# Reading an antibody interface with a Fusobacterium HTH protein

## The starting design

The starting design is an antibody Fv placed against a mostly helical surface of an HTH cro/C1-type domain-containing protein from Fusobacterium.

Target, possibly one domain of the full protein: MEDIKKIGIRISFNIKKIMKEKEMKQYELAKKLNRTPENMSYFFKCLENGGASNIKTLAKIANALNVDISIFFT

Starting design: VH: EVQLVQSGGGLVQPGRSLRLSCTASGFTDNDRSVSWVRQAPGKGLEWVGFIRFKAKGYTTEYAASVKGRFTISRDDSKSIAYLQMNSLKTEDTAVYYCTRGYNLNMYWGQGTLVTVSS VL: DVVMTQSPLSLPVTPGEPASISCRSSQSLLDSNGLTPLDWYLQKPGQSPQLLIYLASNRASGVPDRFSGSGSGTDFTLKISRVEAEDVGVYYCMQDLYIDPITFGPGTKVDIK

In silico complex, binder last:
């Protein structure tokens, strides 16, 4: 449980760092993923609390940010 | 190898112009802003300005001390960013660095000395 | 503009002992994504600045674990648990709220006693 939570926090952190570097707001990412801003915010919250992460969702985020998905795990 | 290699620089008289270049190699994307930072001899770091990337319309921002005199541009097909410095003043004397992010790291060029003296 | 200050401006150190550098911002650095874009850089003599810590507390790749960052809001600290001779140079904190000009602290010169 603690290891899963640490992994989720790292992934969320790396996504948000890339979003900041590319000046992409959460609502803009939500729009690219065809999600509501609330749904996108909930995704980050769940991820940071050790909730299940969907590889498909992470891949969509990587595509929307134009980065390799592997960068999320560093 | 991922690196930023700078060129240009040198000694120029006040009122003249100079263009610095920053060539990126080993980067797999162009979706990042490129910043210029300068350091006067014996002084700290001062941000000069940056240029955004294609998705953000290549917009630019400048420090007040250089606005209207300096212009930042980029040519993504050549992986080069430029700093055009016009109406140079003696207080512009500094080592100029280009910097940008990549893969959650920050990369800095080696620095280029610009000396403005009569 | 966000004004960054550092304390001390000069820090003589003895190898093997801890060191601590403070950085203070004129406004909160908490951004709308919940990140704190406060970075620490080391500029060794004759070199370009190198990133040590990003987003307040994260070590950059290749940075030894004797370096750590902490803090939030307006108060931040860089700690070196055991100073080594190679750690000499000038340490800068930097903020990047990306909607305002990037600003640096004045630097803390770390040198061997």
């Amino acid at each position: 449980m603690e290891d899963i939570k640490k992994i989720g926090i790292r992934i969320s952190f790396n996504i948000k760092k890339i979003m900041k570097e590319k000046e992409m707001k959460q609502y803009e990412l939500a729009k690219k993923l065809n999600r509501t801003p609330e749904n996108m915010s909930y995704f980050f919250k769940c991820l940071e609390n050790g909730g299940a992460s969907n590889i498909k969702t992470l891949a969509k985020i990587a595509n929307a940010l134009n980065v390799d998905i592997s960068i999320f795990f560093t | 190898e991922v690196q930023l290699v700078q060129s240009g620089g040198g000694l120029v008289q006040p009122g003249r112009s100079l263009r610095l270049s920053c060539t990126a190699s080993g980067f797999t994307d162009n979706d990042r802003s490129v910043s210029w930072v300068r350091q006067a001899p014996g002084k700290g770091l001062e941000w000069v300005g940056f240029i955004r990337f294609k998705a953000k319309g290549y917009t630019t921002e400048y420090a007040a001390s250089v606005k209207g005199r300096f212009t930042i541009s980029r040519d993504d097909s050549k992986s080069i960013a430029y700093l055009q410095m016009n109406s140079l003043k003696t207080e512009d004397t500094a080592v100029y660095y280009c910097t940008r992010g990549y893969n959650l790291n920050m990369y800095w060029g080696q620095g280029t000395l610009v000396t403005v003296s009569s | 503009d966000v004004v960054m200050t550092q304390s001390p401006l000069s820090l003589p150190v003895t190898p093997g002992e801890p060191a601590s550098i403070s950085c203070r911002s004129s406004q909160s650095l908490l951004d709308s994504n919940g990140l704190t874009p406060l970075d620490w850089y080391l500029q060794k003599p004759g070199q370009s600045p190198q990133l040590l810590i990003y987003l307040a507390s994260n070590r950059a790749s290749g940075v030894p674990d004797r370096f750590s960052g902490s803090g939030s809001g307006t108060d931040f600290t860089l700690k070196i648990s055991r100073v080594e001779a190679e750690d000499v140079g000038v340490y800068y904190c930097m903020q990047d709220l990306y909607i305002d000009p990037i600003t640096f602290g004045p630097g803390t010169k770390v040198d061997i006693k």

Residues are numbered sequentially along each chain, and the binder's are marked VH or VL. All structures and effects on binding are computed rather than measured, and may be mistaken.

VH R32, VH D31 and VH R52 form salt bridges with target E21, K22 and E23, respectively. VH L104 nestles among target N14, K17, I18 and I71, while VL lies across target F13, K16, K17 and K20.

## The CDR3 loops and CDR-L2

Q: VL I99, in CDR-L3, has no lasting contact with the target. What does VL I99L do?

A: The modelled interface improves, and this variant becomes the running best. The leucine rests against target E23, although VL Y98 leaves that residue and VH D31 loses a hydrogen bond to target N66. Branching farther from the backbone may help leucine reach the surface.

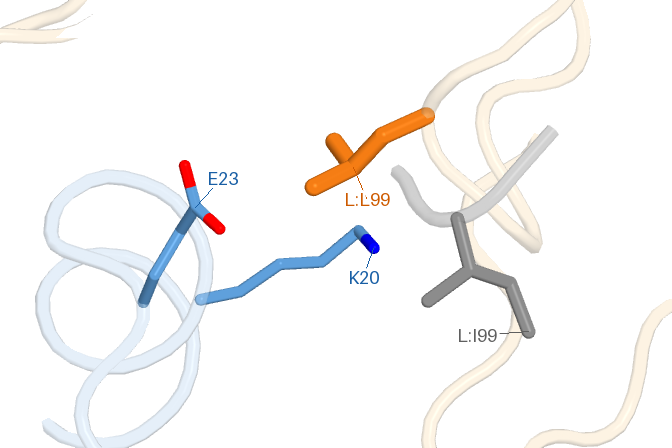
VL I99L near target K20 and E23, with the old side chain in gray laid onto the new pose, the new one in orange and target residues in blue. Dashes in these pictures mark polar contacts in a single prediction; the text counts only contacts that most of the models share.

Q: In CDR-H3, VH G101 and VH M106 only graze target E21. How does a variant with VH G101S and VH M106E fare?

A: It improves the modelled interface, and both edits are kept. The serine sits against target E21, while the glutamate finds no stable partner. VL N33 now meets target Q26, and VL Y54 loses a hydrogen bond to target N14. Serine may fill a small gap, but neither edit can be credited alone.

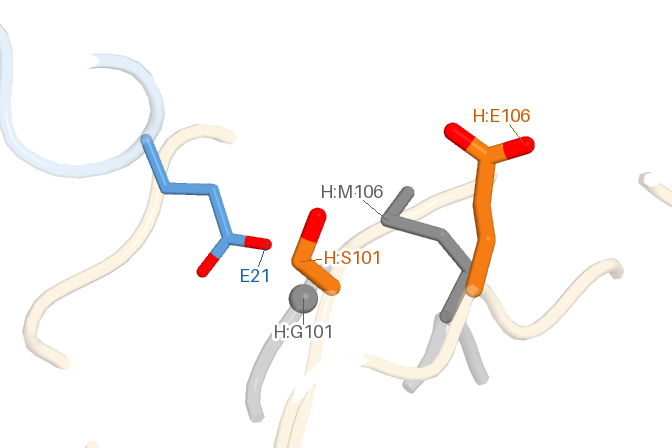
VH G101S and VH M106E with target E21.

Q: VL N58, in CDR-L2, leans on target F13. What follows from VL N58H?

A: The modelled interface holds about level, so the running best stands. Histidine also touches target F13, and VL N33 loses contact with target Q26. The ring seems to add little that asparagine does not supply.

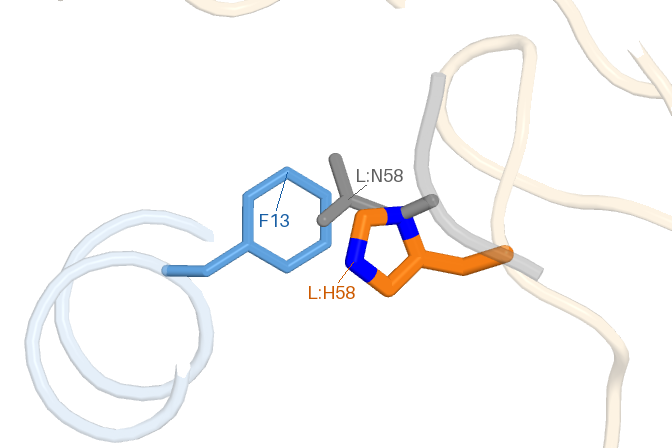
VL N58H beside target F13.

## The charged stretch and the hydrophobic patch

Q: VH D31, in CDR-H1, lies against target K22 and pairs with its charge. What happens with VH D31G?

A: The modelled interface deteriorates, and the edit is dropped. Glycine offers target K22 only a backbone hydrogen bond, probably a poor substitute for a salt bridge. VL N33 also parts from target Q26.

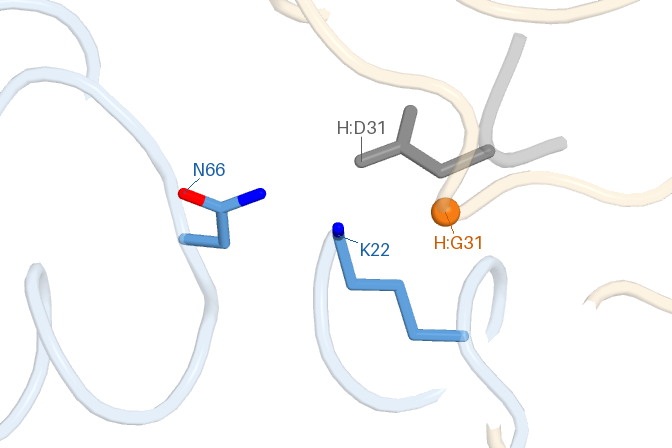
VH D31G with target K22 and N66.

Q: VH L104, in CDR-H3, contacts target N14, K17, I18 and I71. What is the effect of the larger side chain in VH L104W?

A: The modelled interface deteriorates, so leucine stays. Tryptophan keeps those neighbours and hydrogen-bonds to target T74, and VL gains contacts with target F13, K16 and Q26. However, VH N103 comes away from target I71. The bulky ring may disturb the local fit, though the contacts do not clearly explain the result.

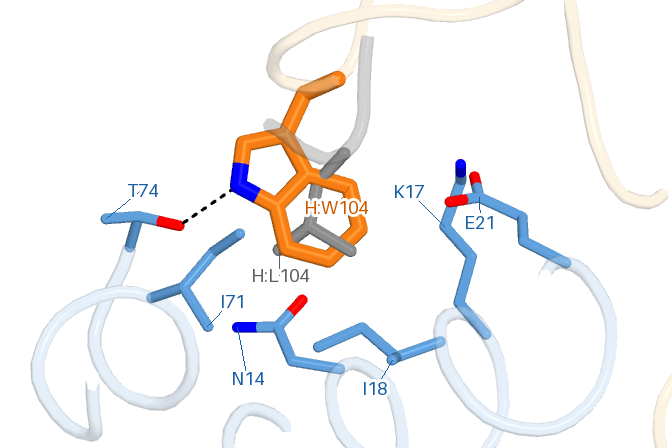
VH L104W among target N14, K17, I18, E21, I71 and T74.

Q: What if the same leucine gives way to a smaller, polar residue, in VH L104T?

A: Here too the modelled interface deteriorates, and leucine is retained. Threonine touches target N14 and hydrogen-bonds to target T74, while VL Y54 regains its bond to target N14. But threonine falls short of target K17, I18 and I71, suggesting that polar bonds do not replace a snug hydrophobic fit here.

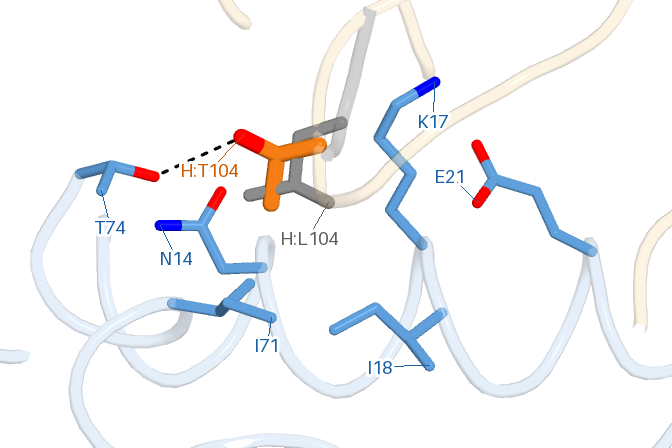
VH L104T among target N14, K17, I18, E21, I71 and T74.

Q: VH R32, in CDR-H1, pairs with target E21 while lying close to the like charge of target K22. VH R52, in CDR-H2, pairs with target E23. What do VH R32G and VH R52Q do together?

A: The modelled interface deteriorates sharply, and neither edit is kept. The binder cannot be placed reliably, so no new contacts can be read. Removing both positive partners of the glutamates is the likely cause, with each edit's share unknown.

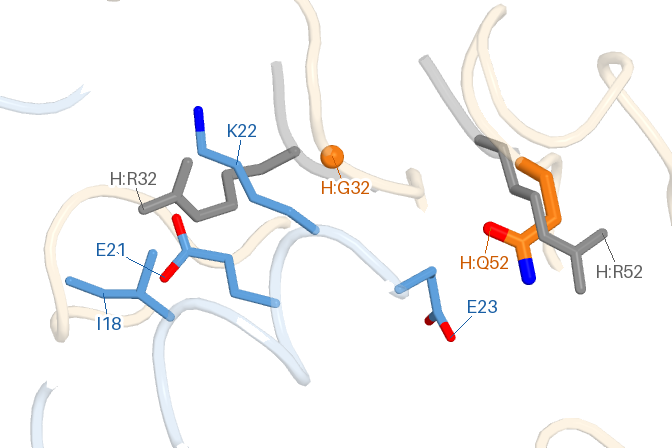
VH R32G and VH R52Q with target I18, E21, K22 and E23.

## CDR-L1 and the VH contacts at target K22 and E23

Q: VL D31, in CDR-L1, makes no consistent contact with the target. How does VL D31L turn out?

A: The modelled interface deteriorates, leaving the running best unchanged. Leucine finds no partner either, and VL N33 slips off target Q26. Direct contacts do not explain this; the aspartate may support the loop or complement the lysine-rich surface from a distance.

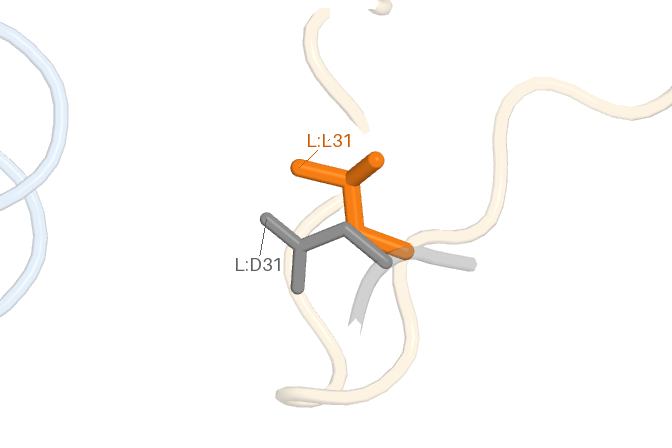
VL D31L, with no target residue near enough to draw.

Q: VH D31 makes the salt bridge to target K22. What comes of VH D31N, similar in shape but neutral?

A: This variant is set aside because the modelled interface deteriorates. Asparagine still touches target K22, but the salt bridge is gone, as is the contact of VL N33 with target Q26. Together with the glycine variant, this points to the value of the negative charge.

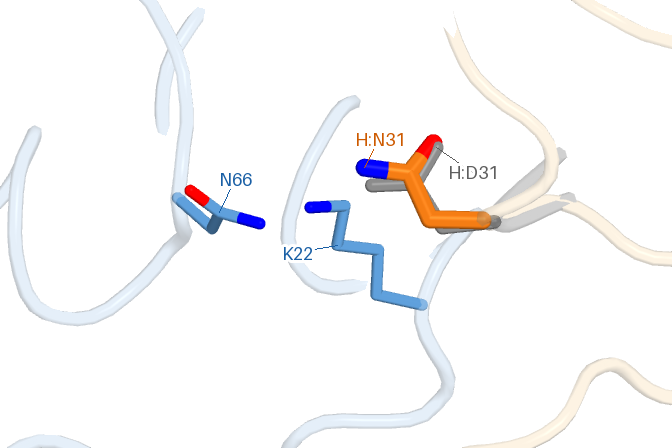
VH D31N with target K22 and N66.

Q: VH D31 and VH R52 pair with target K22 and E23, respectively. What results from combining VH D31Q and VH R52A?

A: A large deterioration of the modelled interface rules the variant out, and no dependable arrangement of the complex emerges. Neither replacement is charged, so the loss of both salt bridges is a plausible reason.

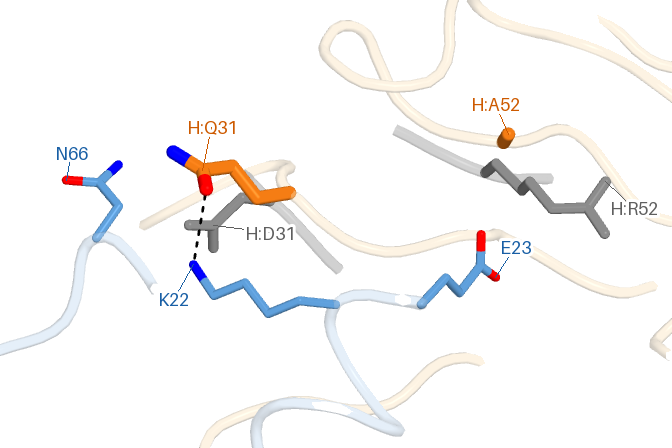
VH D31Q and VH R52A with target K22, E23 and N66.

## Around target K20 and E21

Q: In the running best, VL L99 only brushes target K20 and E23. What does VL L99Y change?

A: The modelled interface is about as good as before, and leucine remains. Tyrosine lies against both residues and hydrogen-bonds to the side chain and backbone of target K20. The cost of taking polar groups out of water may offset these additions.

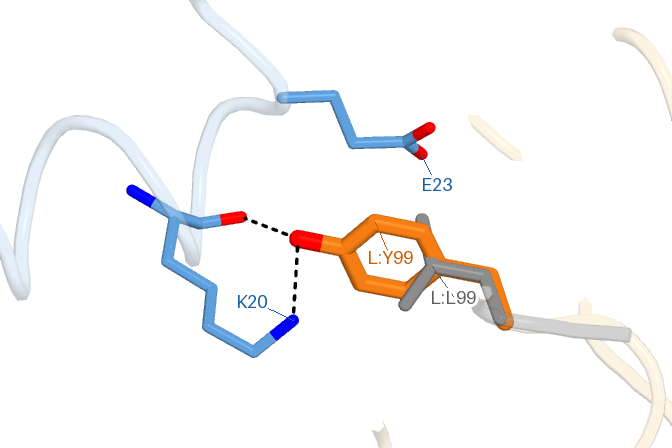
VL L99Y with target K20 and E23.

Q: VL L35, in CDR-L1, touches target K16. VL D96, in CDR-L3, lies against target K20, making a salt bridge and a hydrogen bond from its own backbone. How do VL L35V and VL D96S fare together?

A: The modelled interface improves, giving a new running best. Valine still touches target K16. Serine keeps the backbone bond to target K20 and trades the salt bridge for a hydrogen bond, while VL Y54 bonds to target N14 again. Smaller side chains may let VL settle better, though the edits' effects cannot be separated.

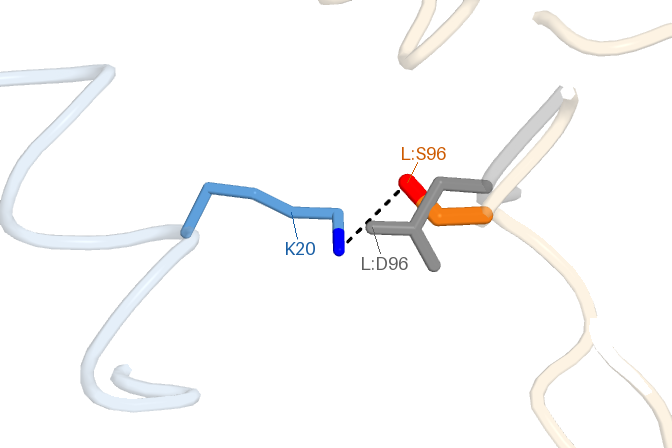
VL D96S beside target K20.

Q: VH S101 now touches and hydrogen-bonds to target E21, and VL N33, in CDR-L1, rests on target Q26. What happens with VH S101V plus VL N33S?

A: The modelled interface deteriorates greatly, and both edits are discarded. Valine touches target E21 without the hydrogen bond, and the new serine hardly reaches target Q26, although VH D31 regains its bond to target N66. Either loss, or both, could be responsible.

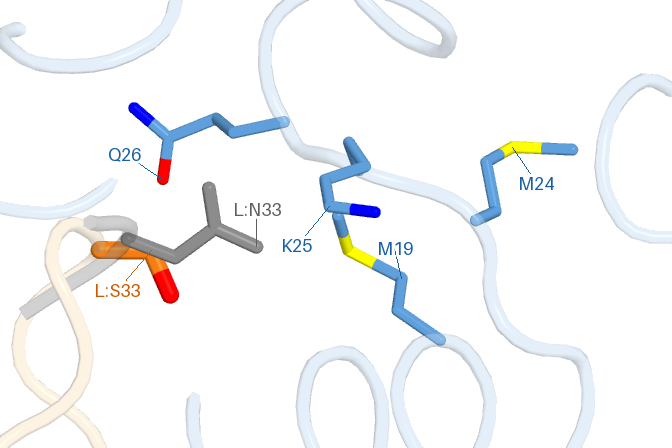
VL N33S with target M19, M24, K25 and Q26.

## The VL edges of the site

Q: VL N58 still leans on target F13. What is the effect of lengthening it by one carbon, with VL N58Q?

A: The edit improves the modelled interface and joins the running best. Glutamine stays on target F13 and hydrogen-bonds to target R10, as do VL Y54 and the backbone of VL R59. The VL N33 backbone also bonds to target K16. The longer, flexible amide probably offers reach that asparagine and histidine lack.

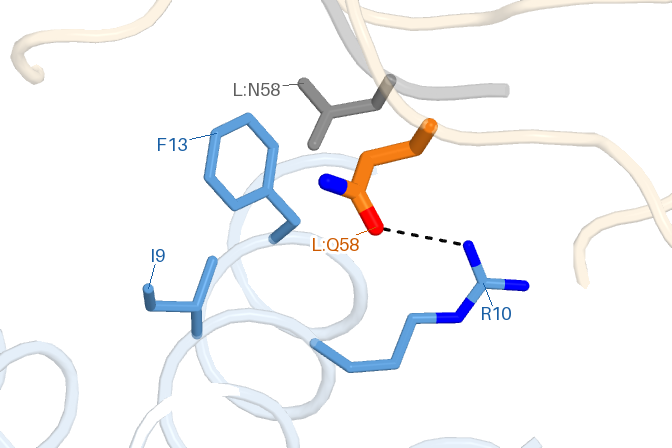
VL N58Q with target I9, R10 and F13.

Q: VL N33 bonds through its backbone to target K16, and also hydrogen-bonds to the backbone of target Q26. What does VL N33D bring?

A: The modelled interface shows little net change, so the edit is not adopted. Aspartate keeps the bond to target Q26 and forms a salt bridge with target K25, which VL D31 and VL S32 also engage. The hydrogen bonds to target R10 disappear, so gains at one edge may cancel losses at the other.

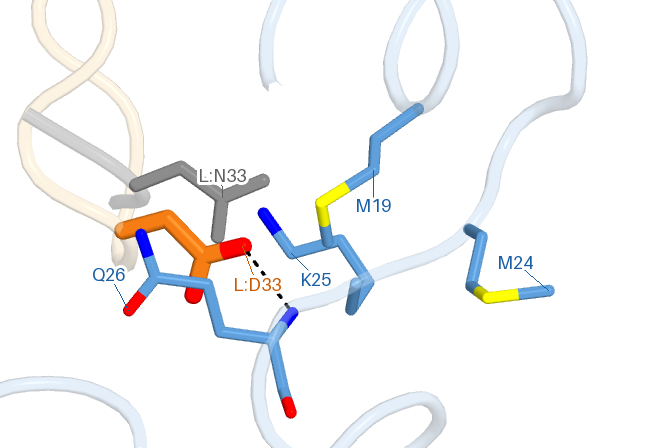
VL N33D with target M19, M24, K25 and Q26.

## The whole interface

The best design overall carries VH G101S and M106E with VL L35V, N58Q, D96S and I99L. Its interface is confidently predicted, and it improves greatly on the starting model.

Final design: VH: EVQLVQSGGGLVQPGRSLRLSCTASGFTDNDRSVSWVRQAPGKGLEWVGFIRFKAKGYTTEYAASVKGRFTISRDDSKSIAYLQMNSLKTEDTAVYYCTRSYNLNEYWGQGTLVTVSS VL: DVVMTQSPLSLPVTPGEPASISCRSSQSLLDSNGVTPLDWYLQKPGQSPQLLIYLASQRASGVPDRFSGSGSGTDFTLKISRVEAEDVGVYYCMQSLYLDPITFGPGTKVDIK

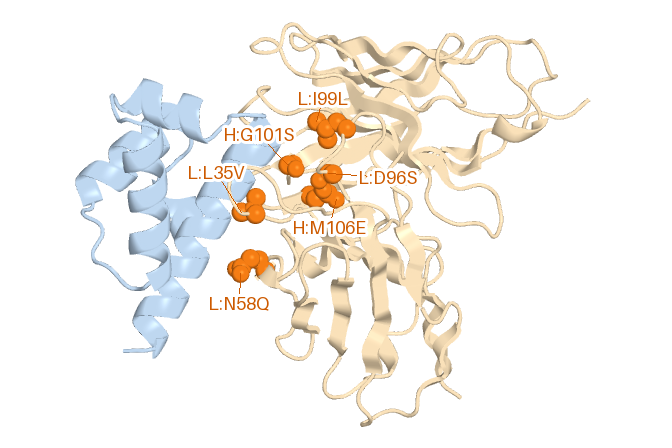
The final complex, with the target in pale blue, the binder in pale orange and side chains that differ from the start as orange spheres.

The predictions favor matching the alternating charges of target E21, K22 and E23 with VH R32, VH D31 and VH R52. At the patch around target I18 and I71, they prefer the medium-sized hydrophobic VH L104. VL Q58 supplies a long amide that spans target F13 and R10, and leucine or tyrosine serves at VL position 99.

They also favor small hydrogen-bonding side chains, VH S101 at target E21 and VL S96 at target K20, although each arrives alongside another edit. Changes to avoid include neutralizing the VH salt bridges, putting a bulky ring or a small polar residue in place of VH L104, and making VL D31 hydrophobic. Extra contacts alone are no guarantee of better predicted binding.